Designing a minibinder for a predicted transcriptional regulator from Clostridium

Target sequence: MDNKLSKIPTETFGEYIKRIRELRGYSQRKLSTLSDLSNTTICRIEKGSENGIENPDAETVVKLAEGLKLEKKALLIAAGYLDNENVEETTDLKECIRIALQKLGWINSYNDINEETITYVEFLLKKYGNKYKQIP

Starting binder: NKKLSKAELYAVLVLYDMKDSAEEFVEEKEKELKKTKSKKERKELKKAIRIAKRLIKQFIAAAADIMN

The two are predicted to dock like this:
């Protein structure tokens, strides 16, 4: 496990984001571009409780993880949205896929077998099955 | 800020995994296209790449919709 990318327990979330940004060699402007967040939003996240954003929403956390090349689950845990526990204890992988497919509108089609749906669900299961093995 | 269930958050993670898989699919098929000479096979590869790129956008949009 790469200890440098993990949050230190005594860091605030903003301090953690700043440390990883600097470890990557990114300016706030560079991270703004990479994460699709405004430079002002990034500045406020790093300030945290000091006139900033102490509790960014989940979408902002996901975008930060994309831009900083951090694992999204790990950053959501660091931001307080998920617990550091097994996925198996919290959710069924099939239920998560169902929610995703419903949001995509794929499983509400009563008259169509969507070849794209079948192909990408199979592809996901083959490629990332080990990632979700804790969910039956 | 919307209150998200754990199931909704994991659904977002699934959508981003599907996006990553589709991006790898595109990379693999673009490499295959460079080596393929058959006109019929090249046409099929280009179609698959186009569909995968469209799906990548849909996965990102669906994840954003869950979170908002």
């Amino acid at each position: 496990m790469d200890n440098k990318l993990s949050k230190i327990p005594t860091e605030t979330f903003g301090e953690y984001i700043k440390r990883i940004r600097e470890l990557r060699g990114y300016s706030q402007r560079k991270l703004s571009t990479l994460s699709d967040l405004s430079n002002t939003t990034i500045c406020r996240i790093e300030k945290g409780s000091e006139n900033g954003i102490e509790n960014p929403d989940a979408e902002t956390v996901v975008k930060l993880a994309e831009g900083l090349k951090l694992e999204k689950k790990a950053l959501l845990i660091a931001a307080g949205y998920l617990d550091n526990e097994n996925v198996e204890e919290t959710t069924d992988l099939k239920e998560c896929i169902r929610i995703a497919l419903q949001k995509l509108g794929w499983i509400n089609s009563y008259n169509d077998i969507n070849e794209e749906t079948i192909t990408y669900v199979e592809f996901l299961l083959k490629k990332y099955g080990n990632k979700y093995k804790q969910i039956p | 800020n919307k209150k998200l269930s754990k199931a909704e958050l994991y659904a977002v993670l699934v959508l981003y995994d599907m996006k990553d898989s589709a991006e790898e699919f595109v990379e693999e098929k673009e490499k295959e296209l460079k080596k393929t000479k058959s006109k019929k096979e090249r046409k099929e590869l280009k179609k698959a790449i186009r569909i995968a790129k469209r799906l990548i956008k849909q996965f990102i949009a669906a994840a954003a919709d869950i979170m908002n």

Every structure here, and every gain, loss or lack of change in binding, is a computational estimate rather than a measurement.

Round 1. The binder replacement M67G is predicted to weaken binding greatly. Met67, at the end of helix 2, lies against the target's Ala58, Glu59 and Val62, whereas the glycine variant cannot be placed reliably. Glycine probably leaves this patch uncovered and may loosen the helix. The starting design remains the baseline.

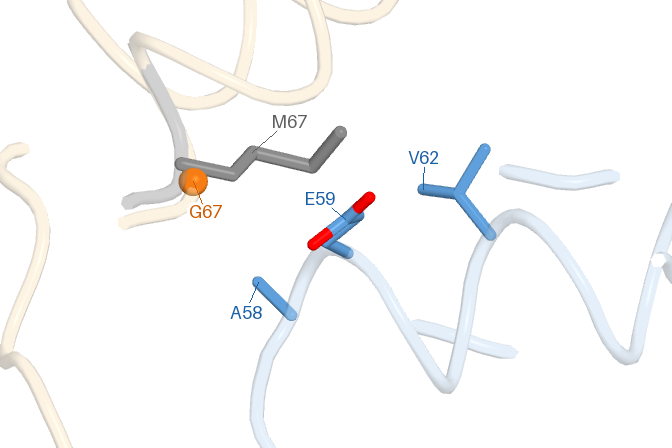
M67G beside target Ala58, Glu59 and Val62, with the old side chain gray, the new one orange and target residues blue. Throughout, dashed lines are the polar contacts of just the one model drawn; the text counts only contacts that most of the models share.

Round 2. V14I, in helix 1, is favored by the calculation and becomes the baseline. Val14 only grazes the target, while Ile14 rests against its Cys96, Ile97, Leu125 and Tyr132. The extra carbon appears to fill a largely hydrophobic space that valine leaves partly empty.

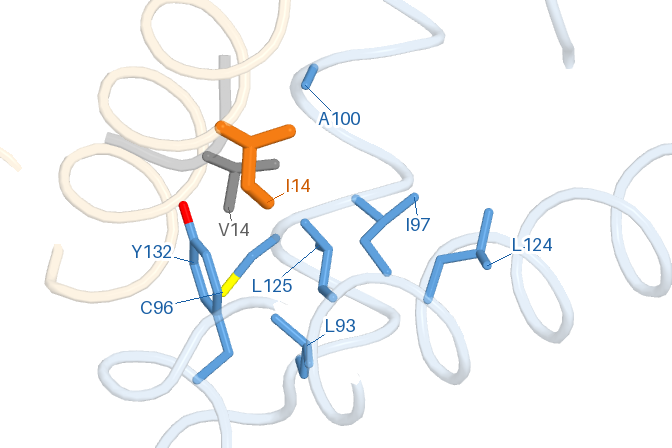
V14I near target Cys96, Ile97, Leu125 and Tyr132.

Round 3. Together, N1V, L13I and L55I are computed to be strongly unfavorable. At the binder's tip, Val1 sits closer to target Asn55 and Tyr81 than asparagine does. Ile13 keeps target Lys73 but loses Lys72, and Ile55 still meets target Trp106. These small shifts do not explain so large a loss.

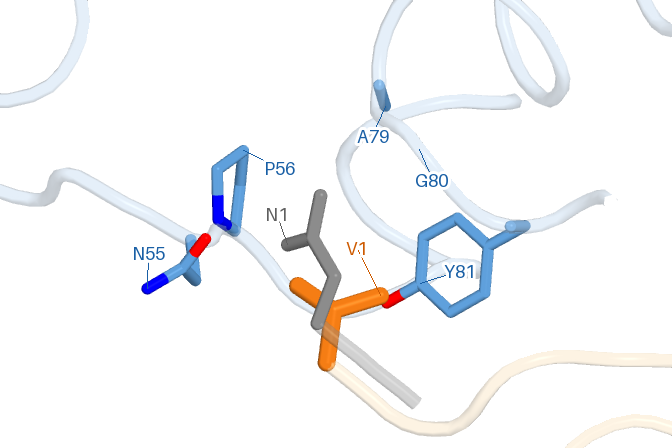
N1V near target Asn55, Pro56 and Tyr81.

Round 4. The calculation strongly disfavors A11L. Ala11, in helix 1, fits against target Ile99 and Ala100, and leucine yields no dependable model of the complex. The helices probably approach too closely here to admit a large side chain.

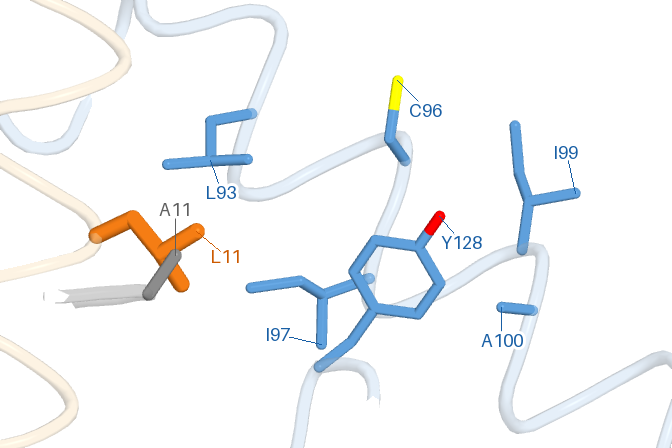
A11L facing target Cys96, Ile99 and Ala100.

Round 5. A7P, D17A and A64S are jointly predicted to strengthen binding, and all enter the baseline. Pro7, early in helix 1 where proline is more easily tolerated, presses on target Glu95, which alanine only brushes. Position 17 trades a salt bridge to target Lys131 and a hydrogen bond to Tyr132 for nonpolar contact with Leu124. In helix 2, the Ser64 hydroxyl adds a hydrogen bond to target Glu59. Their separate contributions are unknown.

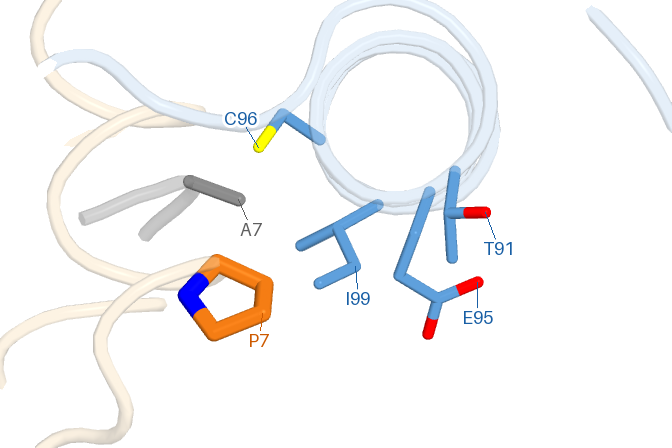
A7P near target Thr91, Glu95 and Cys96.

Round 6. Combining Y10F, I14R and N68E is predicted to weaken binding sharply, and no credible complex emerges. Phe10 lacks the hydroxyl that bonds to target Lys73. Arg14 brings charge to the site formed by target Cys96, Ile97, Val121 and Leu125. Glu68 puts an acid where asparagine hydrogen-bonds to target Glu59. Any of these could be responsible.

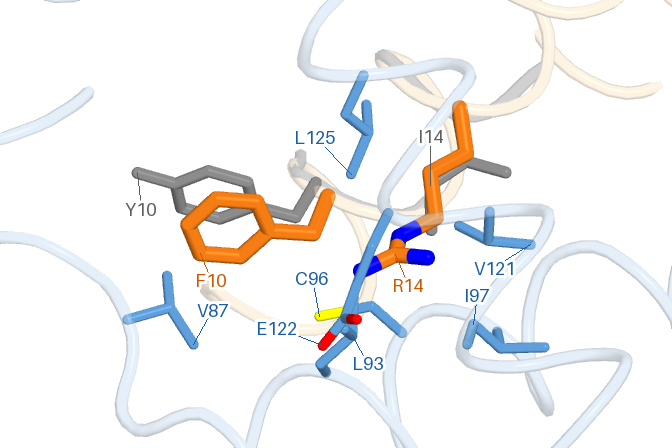
I14R and Y10F overlaid on the baseline pose, near target Val87, Cys96, Ile97, Val121 and Leu125.

Round 7. I66D is heavily disfavored by the calculation. Ile66, in helix 2, covers target Ile99 and Lys103, while the aspartate variant has no trustworthy placement. Despite the nearby positive charge, this site seems to need nonpolar surface.

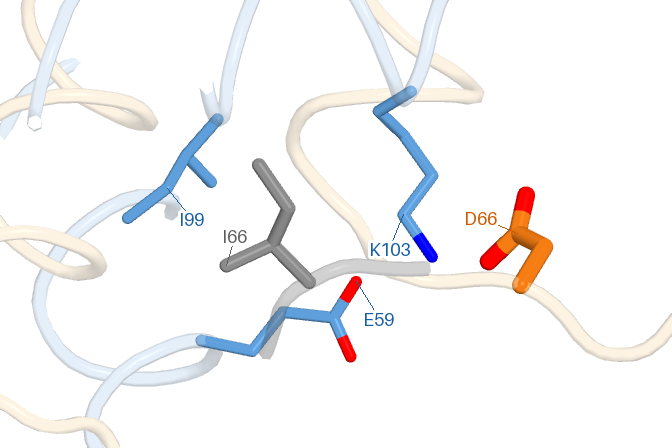
I66D overlaid on the baseline pose, near target Glu59, Ile99 and Lys103.

Round 8. I66T is also computed to be very unfavorable. Threonine retains contact with target Lys103 but no longer reaches Ile99. Since it is uncharged and branched like isoleucine, the result suggests that hydrophobic bulk matters at position 66, consistent with the aspartate result.

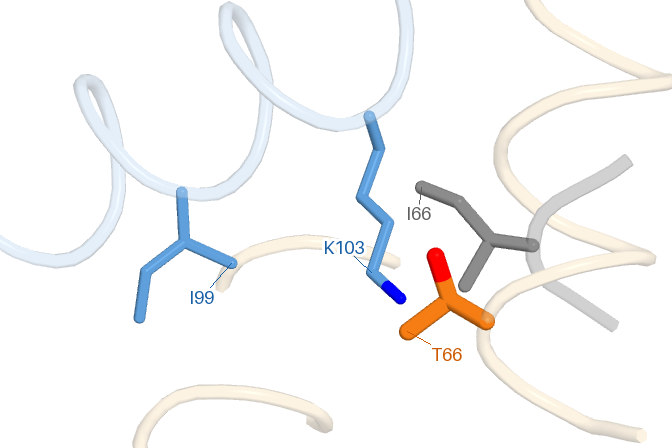
I66T beside target Ile99 and Lys103.

Round 9. For M18W, in helix 1, the prediction is much weaker binding. Met18 leans on target Trp106, whereas Trp18 meets target Ala100, Leu101, Leu104 and Leu125. Meanwhile, binder Ile14, Ala17 and Asp20 lose their respective contacts with target Val121, Leu124 and Tyr128. The large ring may gain its own contacts by unseating its neighbors.

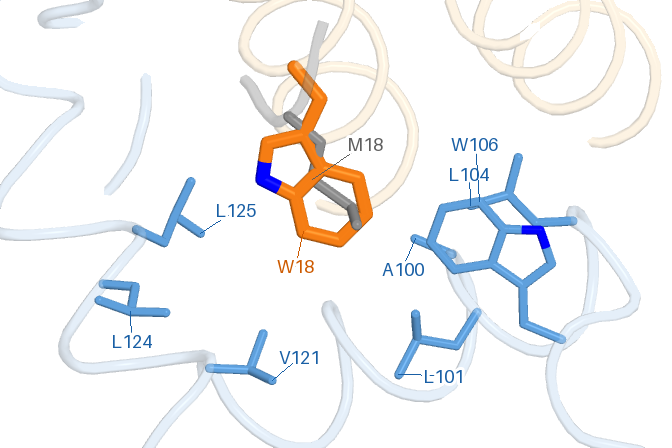
M18W among target Ala100, Leu101, Leu104, Trp106 and Leu125.

Round 10. The calculation strongly disfavors the combination of D20N, E24G and M67E. Asn20 gives up a salt bridge to target Lys131, and Gly24 loses the links to target Lys127 and Tyr128. Glu67 exchanges methionine's packing for hydrogen bonds to target Tyr81 and the Ala58 backbone, and the binder shifts. This fits a need for nonpolar bulk at position 67 but does not isolate it.

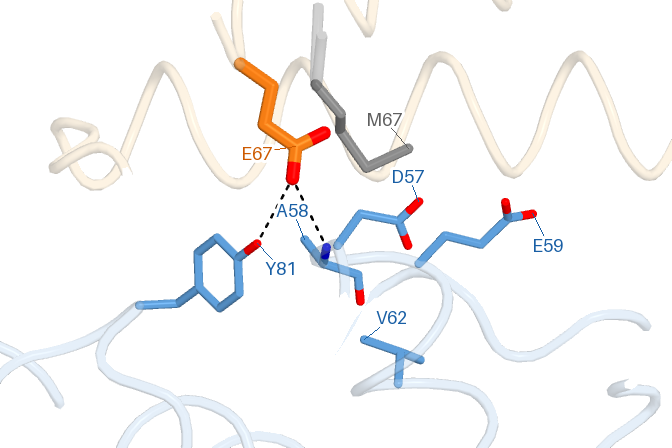
M67E near target Ala58, Glu59, Val62 and Tyr81.

Round 11. L9V, in helix 1, is computed to be favorable and joins the baseline. Leu9 touches target Leu76, Tyr81 and Leu82, but Val9 keeps only Leu82, while binder Asn1 gains a hydrogen bond to the backbone of target Pro56. The shorter side chain may let the binder's tip settle, though the contacts do not fully explain the gain.

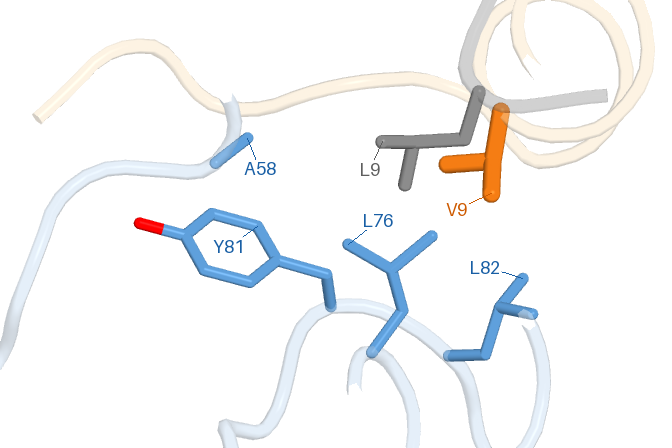
L9V near target Leu76, Tyr81 and Leu82.

Round 12. V9L, A11S and I14F together are predicted to weaken binding substantially. Leu9 recovers its former contacts, undoing the previous round. Ser11 hydrogen-bonds to the backbone of target Cys96 but loses Ala100. Phe14 keeps target Ile97 and Leu125 and gains Ala100, yet loses Cys96 and Val121. A polar group or a rigid ring may fit this tight region poorly, but neither is tested alone.

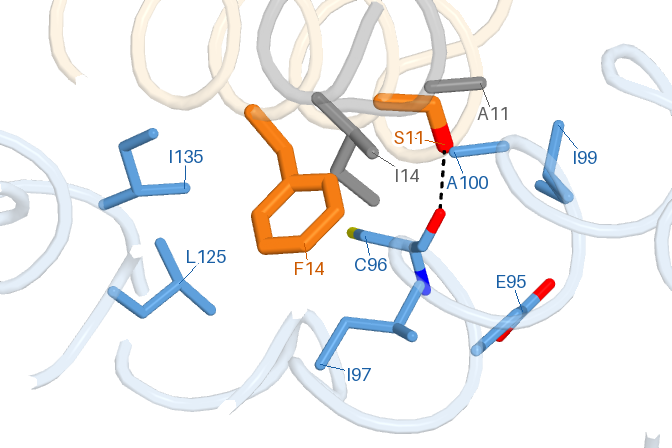
I14F and A11S near target Cys96, Ile97, Ile99, Ala100 and Leu125.

Round 13. L15Q, in helix 1, is computed to be highly unfavorable. Leucine contacts target Ala100 and Leu104, and glutamine retains only Leu104. Binder Leu55, Asp65 and Ile66 also lose packing against the target, suggesting that a hydrophobic residue here helps seat helix 2.

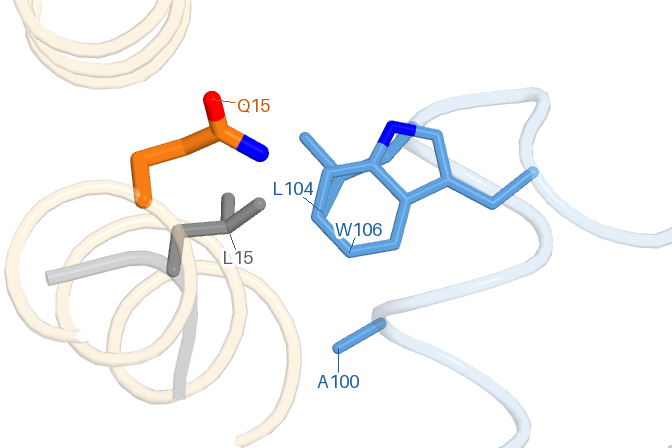
L15Q near target Ala100, Leu104 and Trp106.

Round 14. The set L13D, E24W and A62Y is strongly disfavored by the calculation, which finds no reliable binding arrangement. Asp13 removes the leucine lying along target Lys72 and Lys73, and Trp24 cannot form glutamate's salt bridge to target Lys127. Tyr62 adds bulk where alanine nestles against target Lys103 and Leu104. Both lost packing and crowding are plausible causes.

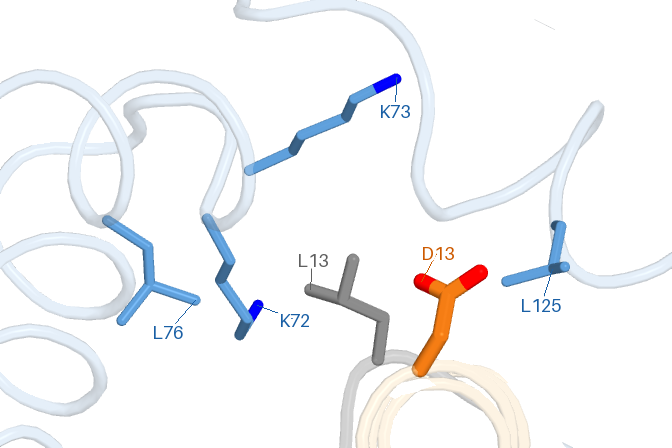
L13D overlaid on the baseline pose, near target Lys72, Lys73 and Leu76.

Round 15. A17R is predicted to weaken binding. Arginine contacts target Tyr132 in place of alanine's partner, Leu124, and binder Ile14 loses target Val121. Ile14 also lacks that contact in the earlier Asp17 design, so a small, uncharged residue may let helix 1 sit closer.

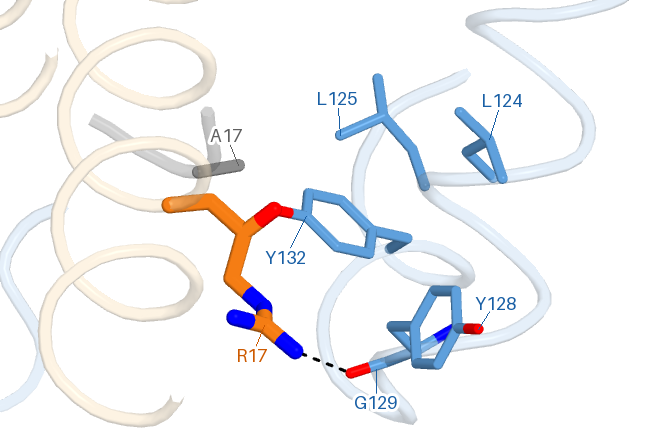
A17R near target Leu124, Tyr128 and Tyr132.

Round 16. E24Q, in helix 1, is computed to be essentially neutral, and the baseline keeps glutamate. Glutamine loses the salt bridge to target Lys127 but preserves the hydrogen bond to Tyr128 and lies against its ring. The charge therefore seems dispensable when the tyrosine stays engaged.

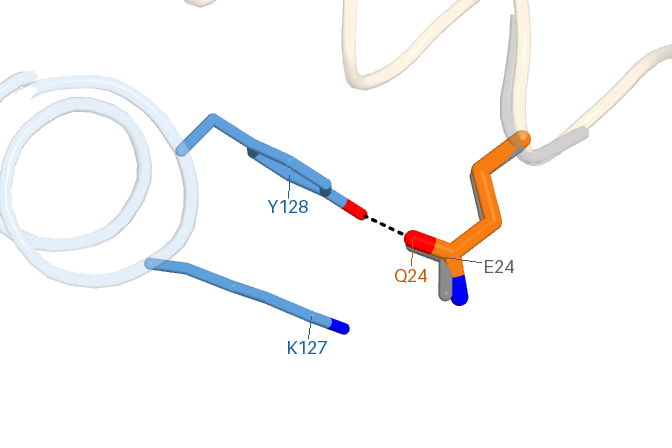
E24Q beside target Lys127 and Tyr128.

The best design is the baseline from round 11, carrying A7P, L9V, V14I, D17A and A64S. Its modelled interface is confident, and it is predicted to bind much more strongly than the starting design.

Final binder: NKKLSKPEVYAVLILYAMKDSAEEFVEEKEKELKKTKSKKERKELKKAIRIAKRLIKQFIAAASDIMN

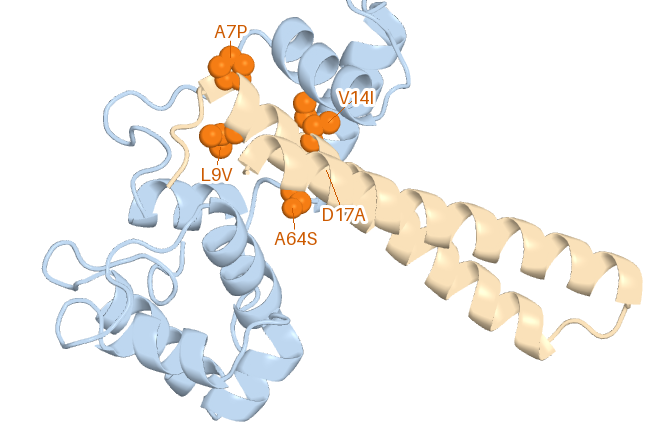
The final complex, with the target pale blue, the binder pale orange and side chains that differ from the start as orange spheres.

For this target, the predictions favor closely fitted hydrophobic side chains. On binder helix 1, these are Ile14 against target Cys96, Ile97, Val121 and Leu125, Leu15 against target Ala100 and Leu104, and Met18 against target Trp106. On helix 2, Ile66 covers target Ile99 and Lys103, and Met67 covers target Ala58, Glu59 and Val62. Alanine is preferred to larger residues tested alone at binder positions 11 and 17, and valine to leucine at 9.

Around this core, the favored design keeps hydrogen bonds from binder Tyr10 to target Lys73 and from binder Ser64 and Asn68 to target Glu59, though none is tested separately. Binder position 24 accepts glutamate or glutamine beside target Tyr128. The calculations argue against bulky replacements at binder positions 11, 17 and 18, polar residues at 15 and 66, and glycine at 67.